# Side-chain substitutions in a minibinder against FlgN

The target was the flagellar protein FlgN from Methylobacterium.

Target sequence: MLLSSLNRLEATIDAETTALTVHDLRDQDEFNRRKSQSLVEFARLGRAVDAANLSAAEIDGLERVRAKLRRNHELLGIHLRAMQEVSDIVATMIRSAESDGTYSAALRYQE

Starting binder sequence: DPDFEEAKKAYLRIFRKKIEEYLAASSGSSKDGKLTKEELRRVALEFREALSGLFDSAPNPRLFILFQ

A model of the two together, with the target as the first chain:
Amino acid sequence: MLLSSLNRLEATIDAETTALTVHDLRDQDEFNRRKSQSLVEFARLGRAVDAANLSAAEIDGLERVRAKLRRNHELLGIHLRAMQEVSDIVATMIRSAESDGTYSAALRYQE
Amino acid sequence: DPDFEEAKKAYLRIFRKKIEEYLAASSGSSKDGKLTKEELRRVALEFREALSGLFDSAPNPRLFILFQ
Repeated sequence: MLLSSLNRLEATIDAETTALTVHDLRDQDEFNRRKSQSLVEFARLGRAVDAANLSAAEIDGLERVRAKLRRNHELLGIHLRAMQEVSDIVATMIRSAESDGTYSAALRYQE
Repeated sequence: DPDFEEAKKAYLRIFRKKIEEYLAASSGSSKDGKLTKEELRRVALEFREALSGLFDSAPNPRLFILFQ
């Protein structure tokens, strides 16, 4: 029960972290759904889990998920900030355009 | 922060690709790579919709707190 829920969340976190690293946003709604499902699972388990009786595998799984979730949370924050900055750049382009404005390679950043 | 800069470059590339797709789907005077302000606004809305999944990452803060 607990270990299977931990493994499912770990798989979700791993998949999302990989997708973010390669900037693939296609599955993000699915990751959000799977995270919501895990929240429900852990809420149910939290009422029944006896911390004094956790197995070594369960303790190890909790620590793995905590570490991976911390990194995933940090990465999402970085990507959200990047998206917000790009959105501001786009808004500035729109404000700067004339009524039949030119939009061209100005978005093509040199290294 | 190199992760931030790489993400920023990637999202700008995604936006530019949305413009290219719009221009490719448009037949007529838009072939010279110019968009009107209204066309640019429309492409920007499609770009923001493509990113909405990340903006809707509401479960992540709750999971992060739970595992602290």

All structures and binding effects described here, however plausible, were computed rather than measured.

## 1. Leu35Met + Lys37Ala

In the starting design, which served as the first reference, the loop residue Leu35 lay against target Tyr103, and Lys37 in helix 2 touched target Ile94 and Ala97. With both replaced, predicted binding was essentially unchanged, and the reference was kept. Met35 made a backbone-to-backbone hydrogen bond with Tyr103, while Ala37 touched Ala97 and Glu98. Binder Arg41 gained a salt bridge to target Glu98, so small gains may have offset small losses.

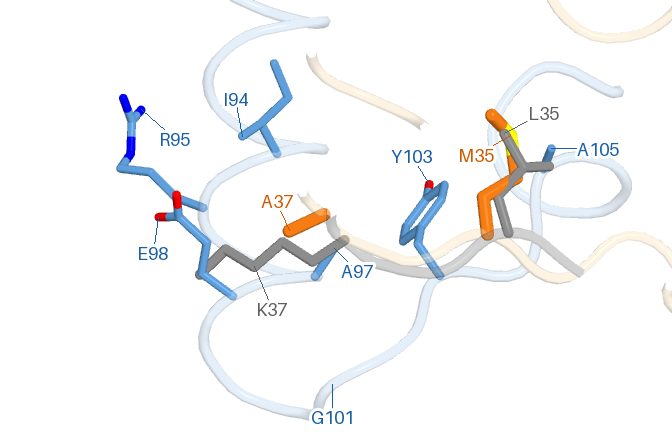
Leu35Met + Lys37Ala near target Ile94, Ala97, Glu98 and Tyr103, with old side chains in gray, new ones in orange and target residues in blue. Throughout, dashed lines are the polar contacts of just the one model drawn; only those that persist from model to model count as bonds in the text.

## 2. Tyr11Ser + Leu54Val

Tyr11, in helix 1, contacted target Leu25, His79, Ala82, Met83 and Val86 and hydrogen-bonded to His79. Leu54, in helix 2, rested on target Leu20, Leu25, Gln28 and Met83. The design was predicted to bind worse and was discarded. Ser11 reached only Met83 and Val86, and Val54 was left with Gln28 and a backbone hydrogen bond to target Asn32. The smaller side chains probably underfilled a largely nonpolar surface, although this pairing could not apportion the loss.

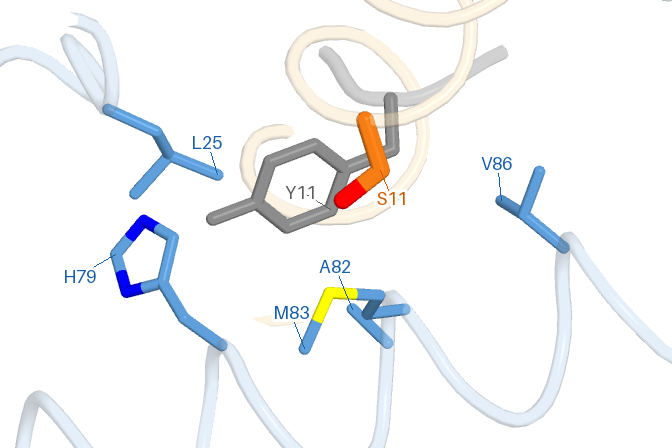
Tyr11Ser with target Leu25, His79, Ala82, Met83 and Val86.

## 3. Arg48His

Arg48, in helix 2, only grazed target Ser87. Histidine here was predicted to bind worse, so arginine stayed. His48 brushed target Met83 and Ser87, which did little to explain the result. An indirect effect was possible, since binder Leu54 lost Met83 and binder Asn60 lost its hydrogen bond to target His73.

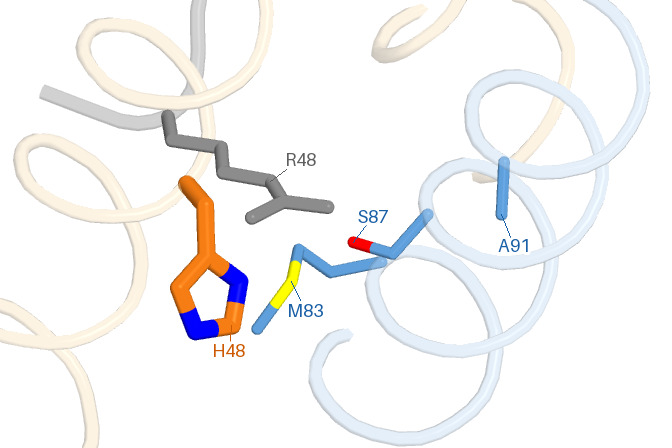
Arg48His beside target Met83, Ser87 and Ala91.

## 4. Tyr11Arg

This substitution replaced the ring that spanned target Leu25, His79, Ala82, Met83 and Val86. The design was predicted to bind far worse and was rejected. Arg11 hydrogen-bonded to target His23 and His79 and still touched Leu25 and Val86, but no longer Ala82 or Met83. An added hydrogen bond was apparently poor compensation for losing an aromatic face and placing a charge among nonpolar residues.

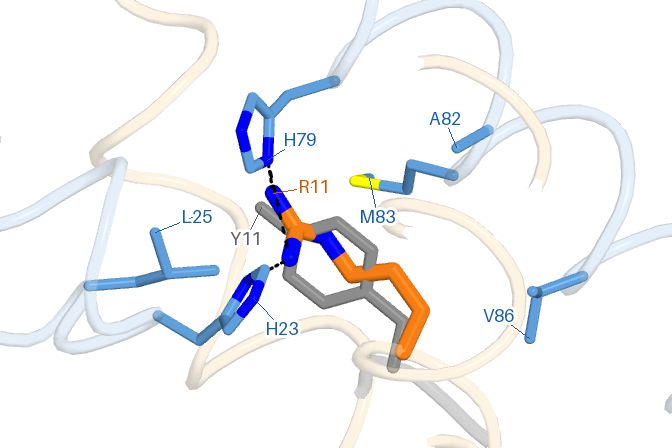
Tyr11Arg among target His23, Leu25, His79, Ala82, Met83 and Val86.

## 5. Ile14Gln + Leu51Asn

Ile14, in helix 1, made marginal contact with target His23, while Leu51, in helix 2, lay on target Leu25 and Met83. The pair was predicted to bind better, and this design became the reference. Gln14 had no stable partner on the target, and Asn51 kept the partners of the leucine. Nearby, binder Phe47 gained Met83 and binder Leu54 gained target His79 and Leu80, although other contacts were lost. Helix 2 may have settled more favorably, but neither substitution could be credited individually.

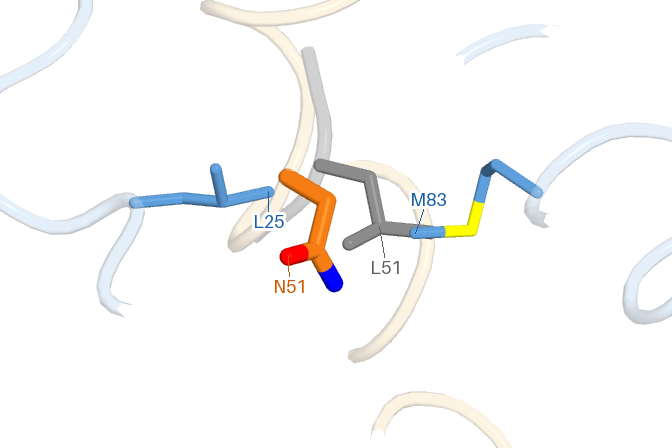
Leu51Asn against target Leu25 and Met83.

## 6. Phe4Tyr

Phe4, near the start of helix 1, rested against target Arg81, Ala82 and Glu85. Adding a hydroxyl made no appreciable difference to predicted binding, and the substitution was not retained. Tyr4 kept Arg81 and Ala82 and hydrogen-bonded to Glu85. At the edge of an interface, such a bond may simply replace bonds to water.

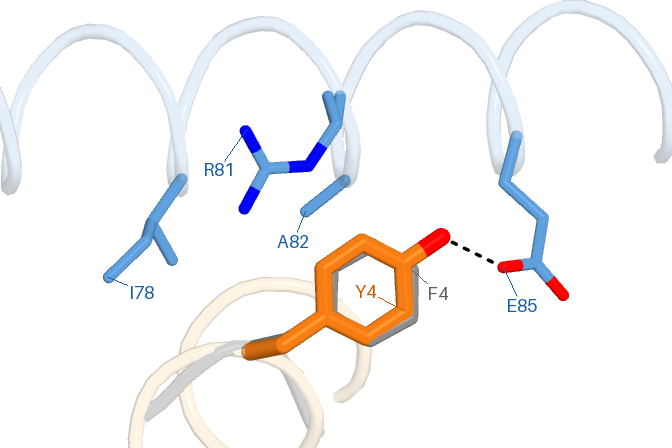
Phe4Tyr with target Ile78, Arg81, Ala82 and Glu85.

## 7. Gln68His

The binder's C-terminal Gln68 made only glancing contact with target Arg66. With histidine, the design was predicted to bind about as well as the reference, which stood. His68 lay against target Arg66 and Arg70 and hydrogen-bonded to the Arg66 backbone. Contacts made by a mobile chain end were probably worth little.

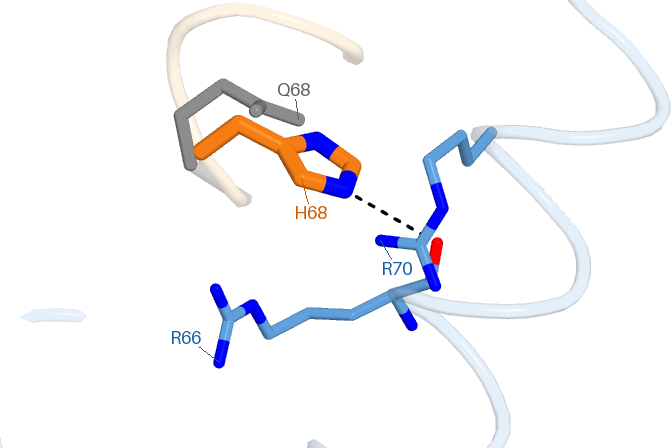
Gln68His next to target Arg66 and Arg70.

## 8. Asn51Phe

Asn51, introduced in design 5, touched target Leu25 and Met83. Predicted binding held level with phenylalanine, and asparagine was kept. Phe51 contacted the same residues. Because a small amide and a large ring performed alike, the position appeared permissive, and the earlier gain was unlikely to reflect a need for polarity here.

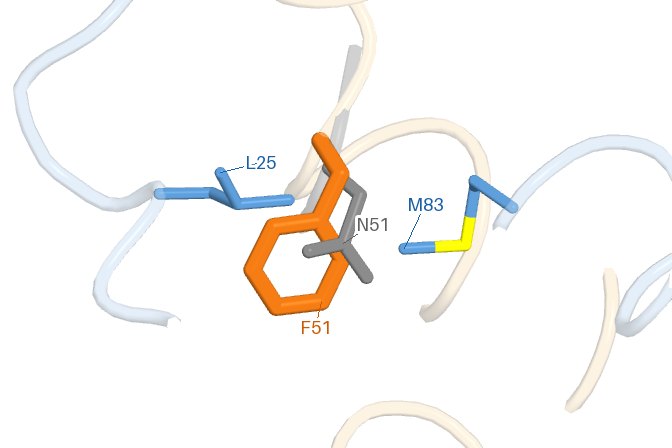
Asn51Phe facing target Leu25 and Met83.

## 9. Phe4Leu + Phe15Tyr

Both phenylalanines belonged to helix 1, with Phe4 on target Arg81, Ala82 and Glu85 and Phe15 on target Val90 and Met93. Together the substitutions yielded a design predicted to bind worse, and neither was adopted. Leu4 no longer reached Glu85, and Tyr15 lost Met93. Either the smaller surface of leucine or a hydroxyl near nonpolar residues could have been responsible.

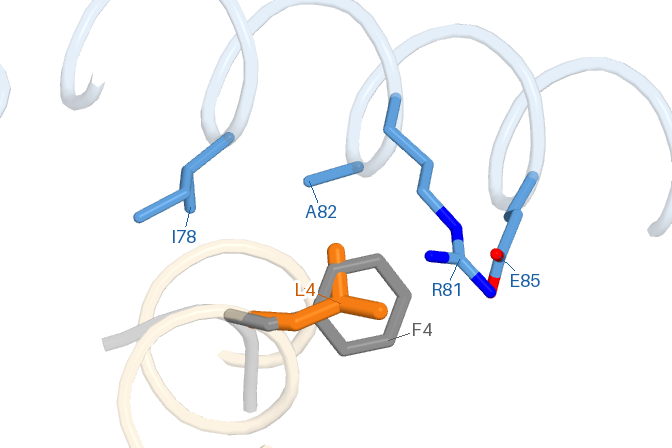
Phe4Leu with target Ile78, Arg81, Ala82 and Glu85.

## 10. Leu63Ser + Phe64Gln

In helix 3, Leu63 sat among target Leu9, Lys35, Leu39 and Leu69, and Phe64 lay against target Arg70 and His73. This more polar design was predicted to bind worse and was set aside. Ser63 retained only Leu39, and Gln64 scarcely reached His73. New hydrogen bonds from binder Ser57 to target Gln28 and Asn32 apparently could not make up for the lost hydrophobic packing, though the share of each substitution remained unknown.

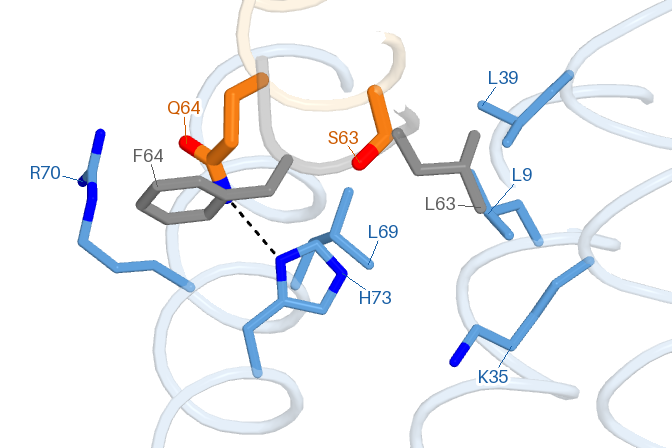
Leu63Ser + Phe64Gln with target Leu9, Lys35, Leu39, Leu69, Arg70 and His73.

## 11. Leu35Phe

Leu35, in the loop before helix 2, had rested on target Tyr103 in the starting design. Phenylalanine gave a design predicted to bind worse, and leucine remained. Phe35 made only faint contact with target Ala97, and binder Arg16 lost target Leu107 and its salt bridge to Glu111. A rigid ring may have fitted this corner less readily than leucine or the flexible methionine of design 1.

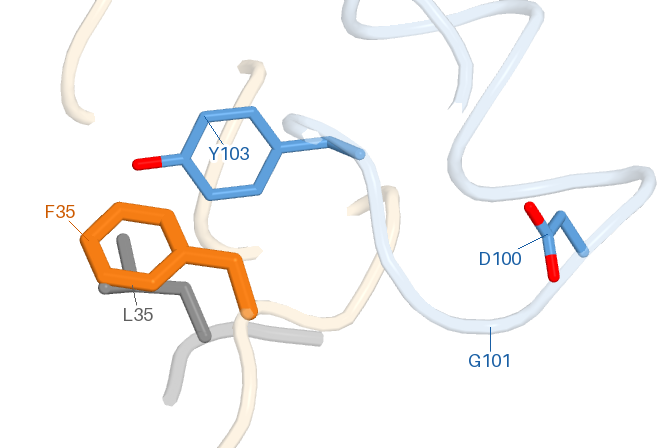
Leu35Phe near target Asp100, Gly101 and Tyr103.

## 12. Thr36Asn + Arg62Glu

The loop residue Thr36 had no persistent target contact, and Arg62, in helix 3, touched target Leu39. The predictions did not distinguish this design from the reference, which was retained. Asn36 skimmed target Gly101 and Thr102, while Glu62 still touched Leu39. Tolerance of the charge reversal suggested that this contact relied on the aliphatic part of the side chain.

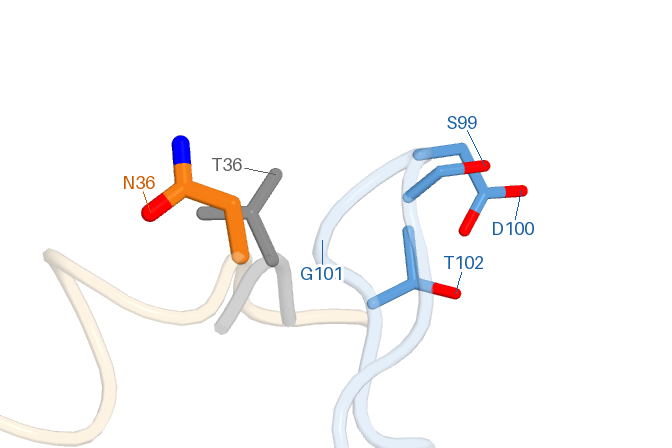
Thr36Asn beside target Ser99, Asp100, Gly101 and Thr102.

## 13. Arg13Glu

Arg13, in helix 1, formed a salt bridge with Glu111 at the target's C-terminus. Reversing its charge produced a design predicted to bind better, which became the new reference. Glu13 had no lasting target contact, and binder Arg16 also lost its bridge to Glu111. Meanwhile, binder Glu6 gained contact with target His23, and Gln14 hydrogen-bonded to the His23 backbone. Release from the target's tail may have let helix 1 sit better near His23, although the contacts did not establish this.

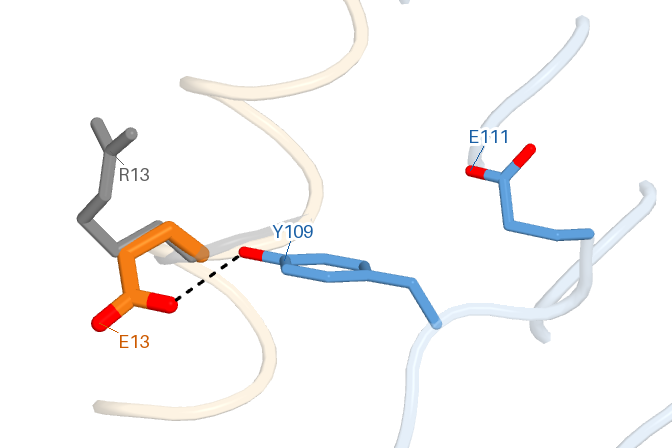
Arg13Glu with target Tyr109 and Glu111.

## 14. Leu54Val

In the new reference, Leu54 contacted target Leu25, His79, Leu80 and Met83. Valine, now tested alone, was predicted to bind worse and was not kept. Val54 retained the last three partners but exchanged Leu25 for Gln28, and the His23 contacts of binder Glu6 and Gln14 disappeared. The shorter, β-branched side chain probably could not span the hydrophobic site, consistent with design 2.

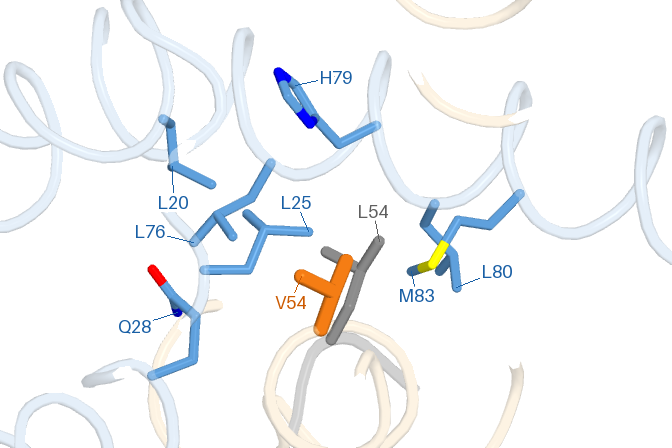
Leu54Val among target Leu20, Leu25, Gln28, His79, Leu80 and Met83.

## 15. Phe4Tyr + Ser57Ala

Phe4 still lay on target Arg81, Ala82 and Glu85, while Ser57, in the loop before helix 3, lightly touched target Gln28, Asn32 and Leu76. The design was predicted to bind neither better nor worse, leaving the reference in place. Tyr4 again hydrogen-bonded to Glu85, Ala57 only brushed Asn32, and binder Asp56 lost its backbone hydrogen bond to Asn32. These peripheral polar contacts seemed to carry little weight.

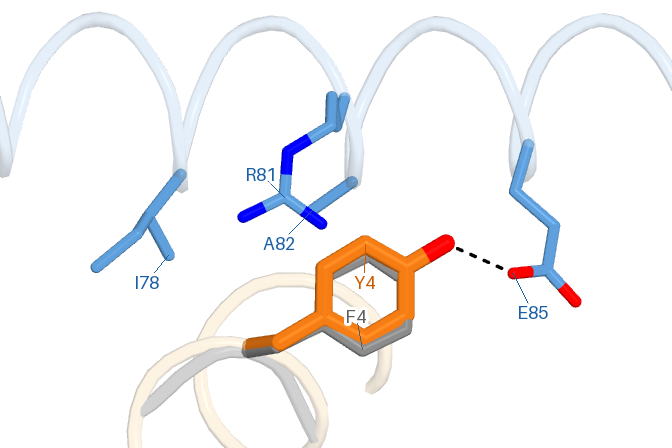
Phe4Tyr alongside target Ile78, Arg81, Ala82 and Glu85.

## 16. Phe4Tyr + Tyr11Ser

Here the substitution at Phe4, beside target Arg81, Ala82 and Glu85, was combined with replacement of Tyr11, which touched target His23, Leu25, His79 and Met83. The combination was predicted to bind worse and was dropped. Tyr4 bonded to Glu85 as before, but Ser11 reached only Met83 and Val86 and lacked the tyrosine's hydrogen bond to His79. Since Phe4Tyr had been neutral in designs 6 and 15, removal of the ring at position 11 was the likely cause.

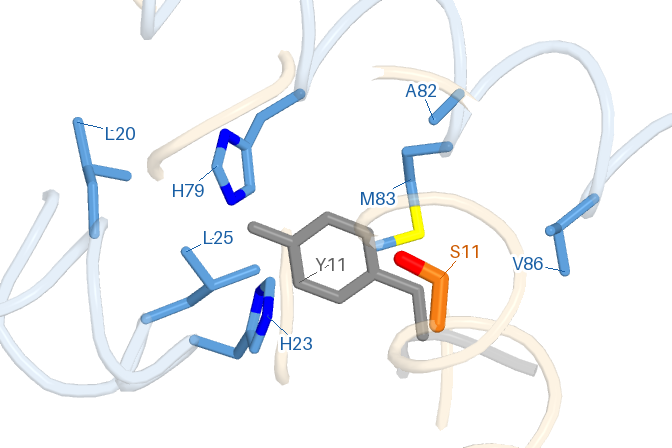
Tyr11Ser with target His23, Leu25, His79, Met83 and Val86.

## 17. Glu6Pro + Arg41Tyr

Glu6, in helix 1, touched target His23, and Arg41, in helix 2, lay against target Ile94. Predicted binding stayed much the same, and neither substitution was carried forward. Pro6 kept only slight contact with His23, while Tyr41 took over the contact with Ile94. A ring could presumably cover Ile94 as well as the stem of arginine did, and proline may have been tolerated because it lay near the start of the helix.

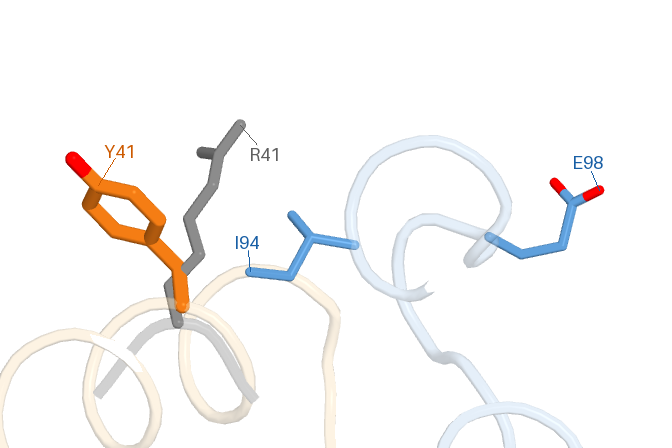
Arg41Tyr next to target Ile94 and Glu98.

## The best design and what FlgN favors

The best was design 13, which carried Arg13Glu + Ile14Gln + Leu51Asn. It was predicted to bind better than the starting design, and its interface was modelled with confidence.

Final binder sequence: DPDFEEAKKAYLEQFRKKIEEYLAASSGSSKDGKLTKEELRRVALEFREANSGLFDSAPNPRLFILFQ

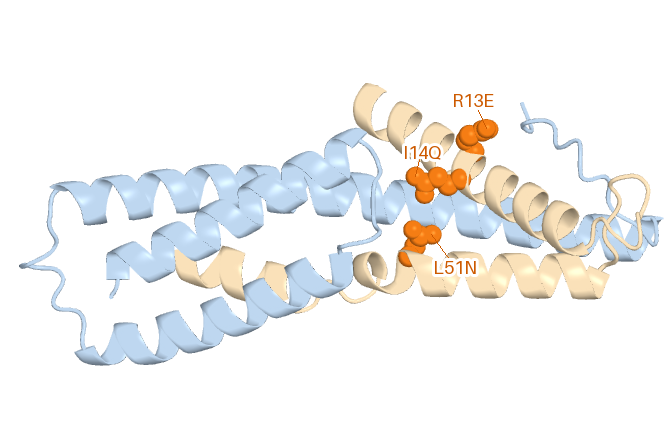
The final complex, with the target in pale blue, the binder in pale orange and side chains that differ from the start as orange spheres.

The predictions favored keeping the binder's hydrophobic contacts around target Leu25, His79 and Met83. Position 11 was best served by tyrosine, which offered both a ring and a hydrogen bond to His79, and position 54 by the reach of leucine. Paired substitutions also supported keeping Leu63 and Phe64 in helix 3 and, in helix 1, an aromatic residue at position 4 and Phe15 against target Val90 and Met93. Binder Phe67 contacted a broad patch including target Leu6, Phe42 and Leu69, but was never varied.

The binder's periphery was more forgiving, with positions 41, 51, 62 and 68 accepting quite different side chains. The predictions preferred glutamate to arginine at position 13, and Gln14 with Asn51 as a pair. They argued against a small or positively charged residue at position 11, valine at 54, small or polar replacements at 63 and 64 together, phenylalanine at 35 and histidine at 48. Extra hydrogen bonds at the rim brought no predicted benefit on their own, and nowhere did added polar contacts make up for lost packing at the center of the interface.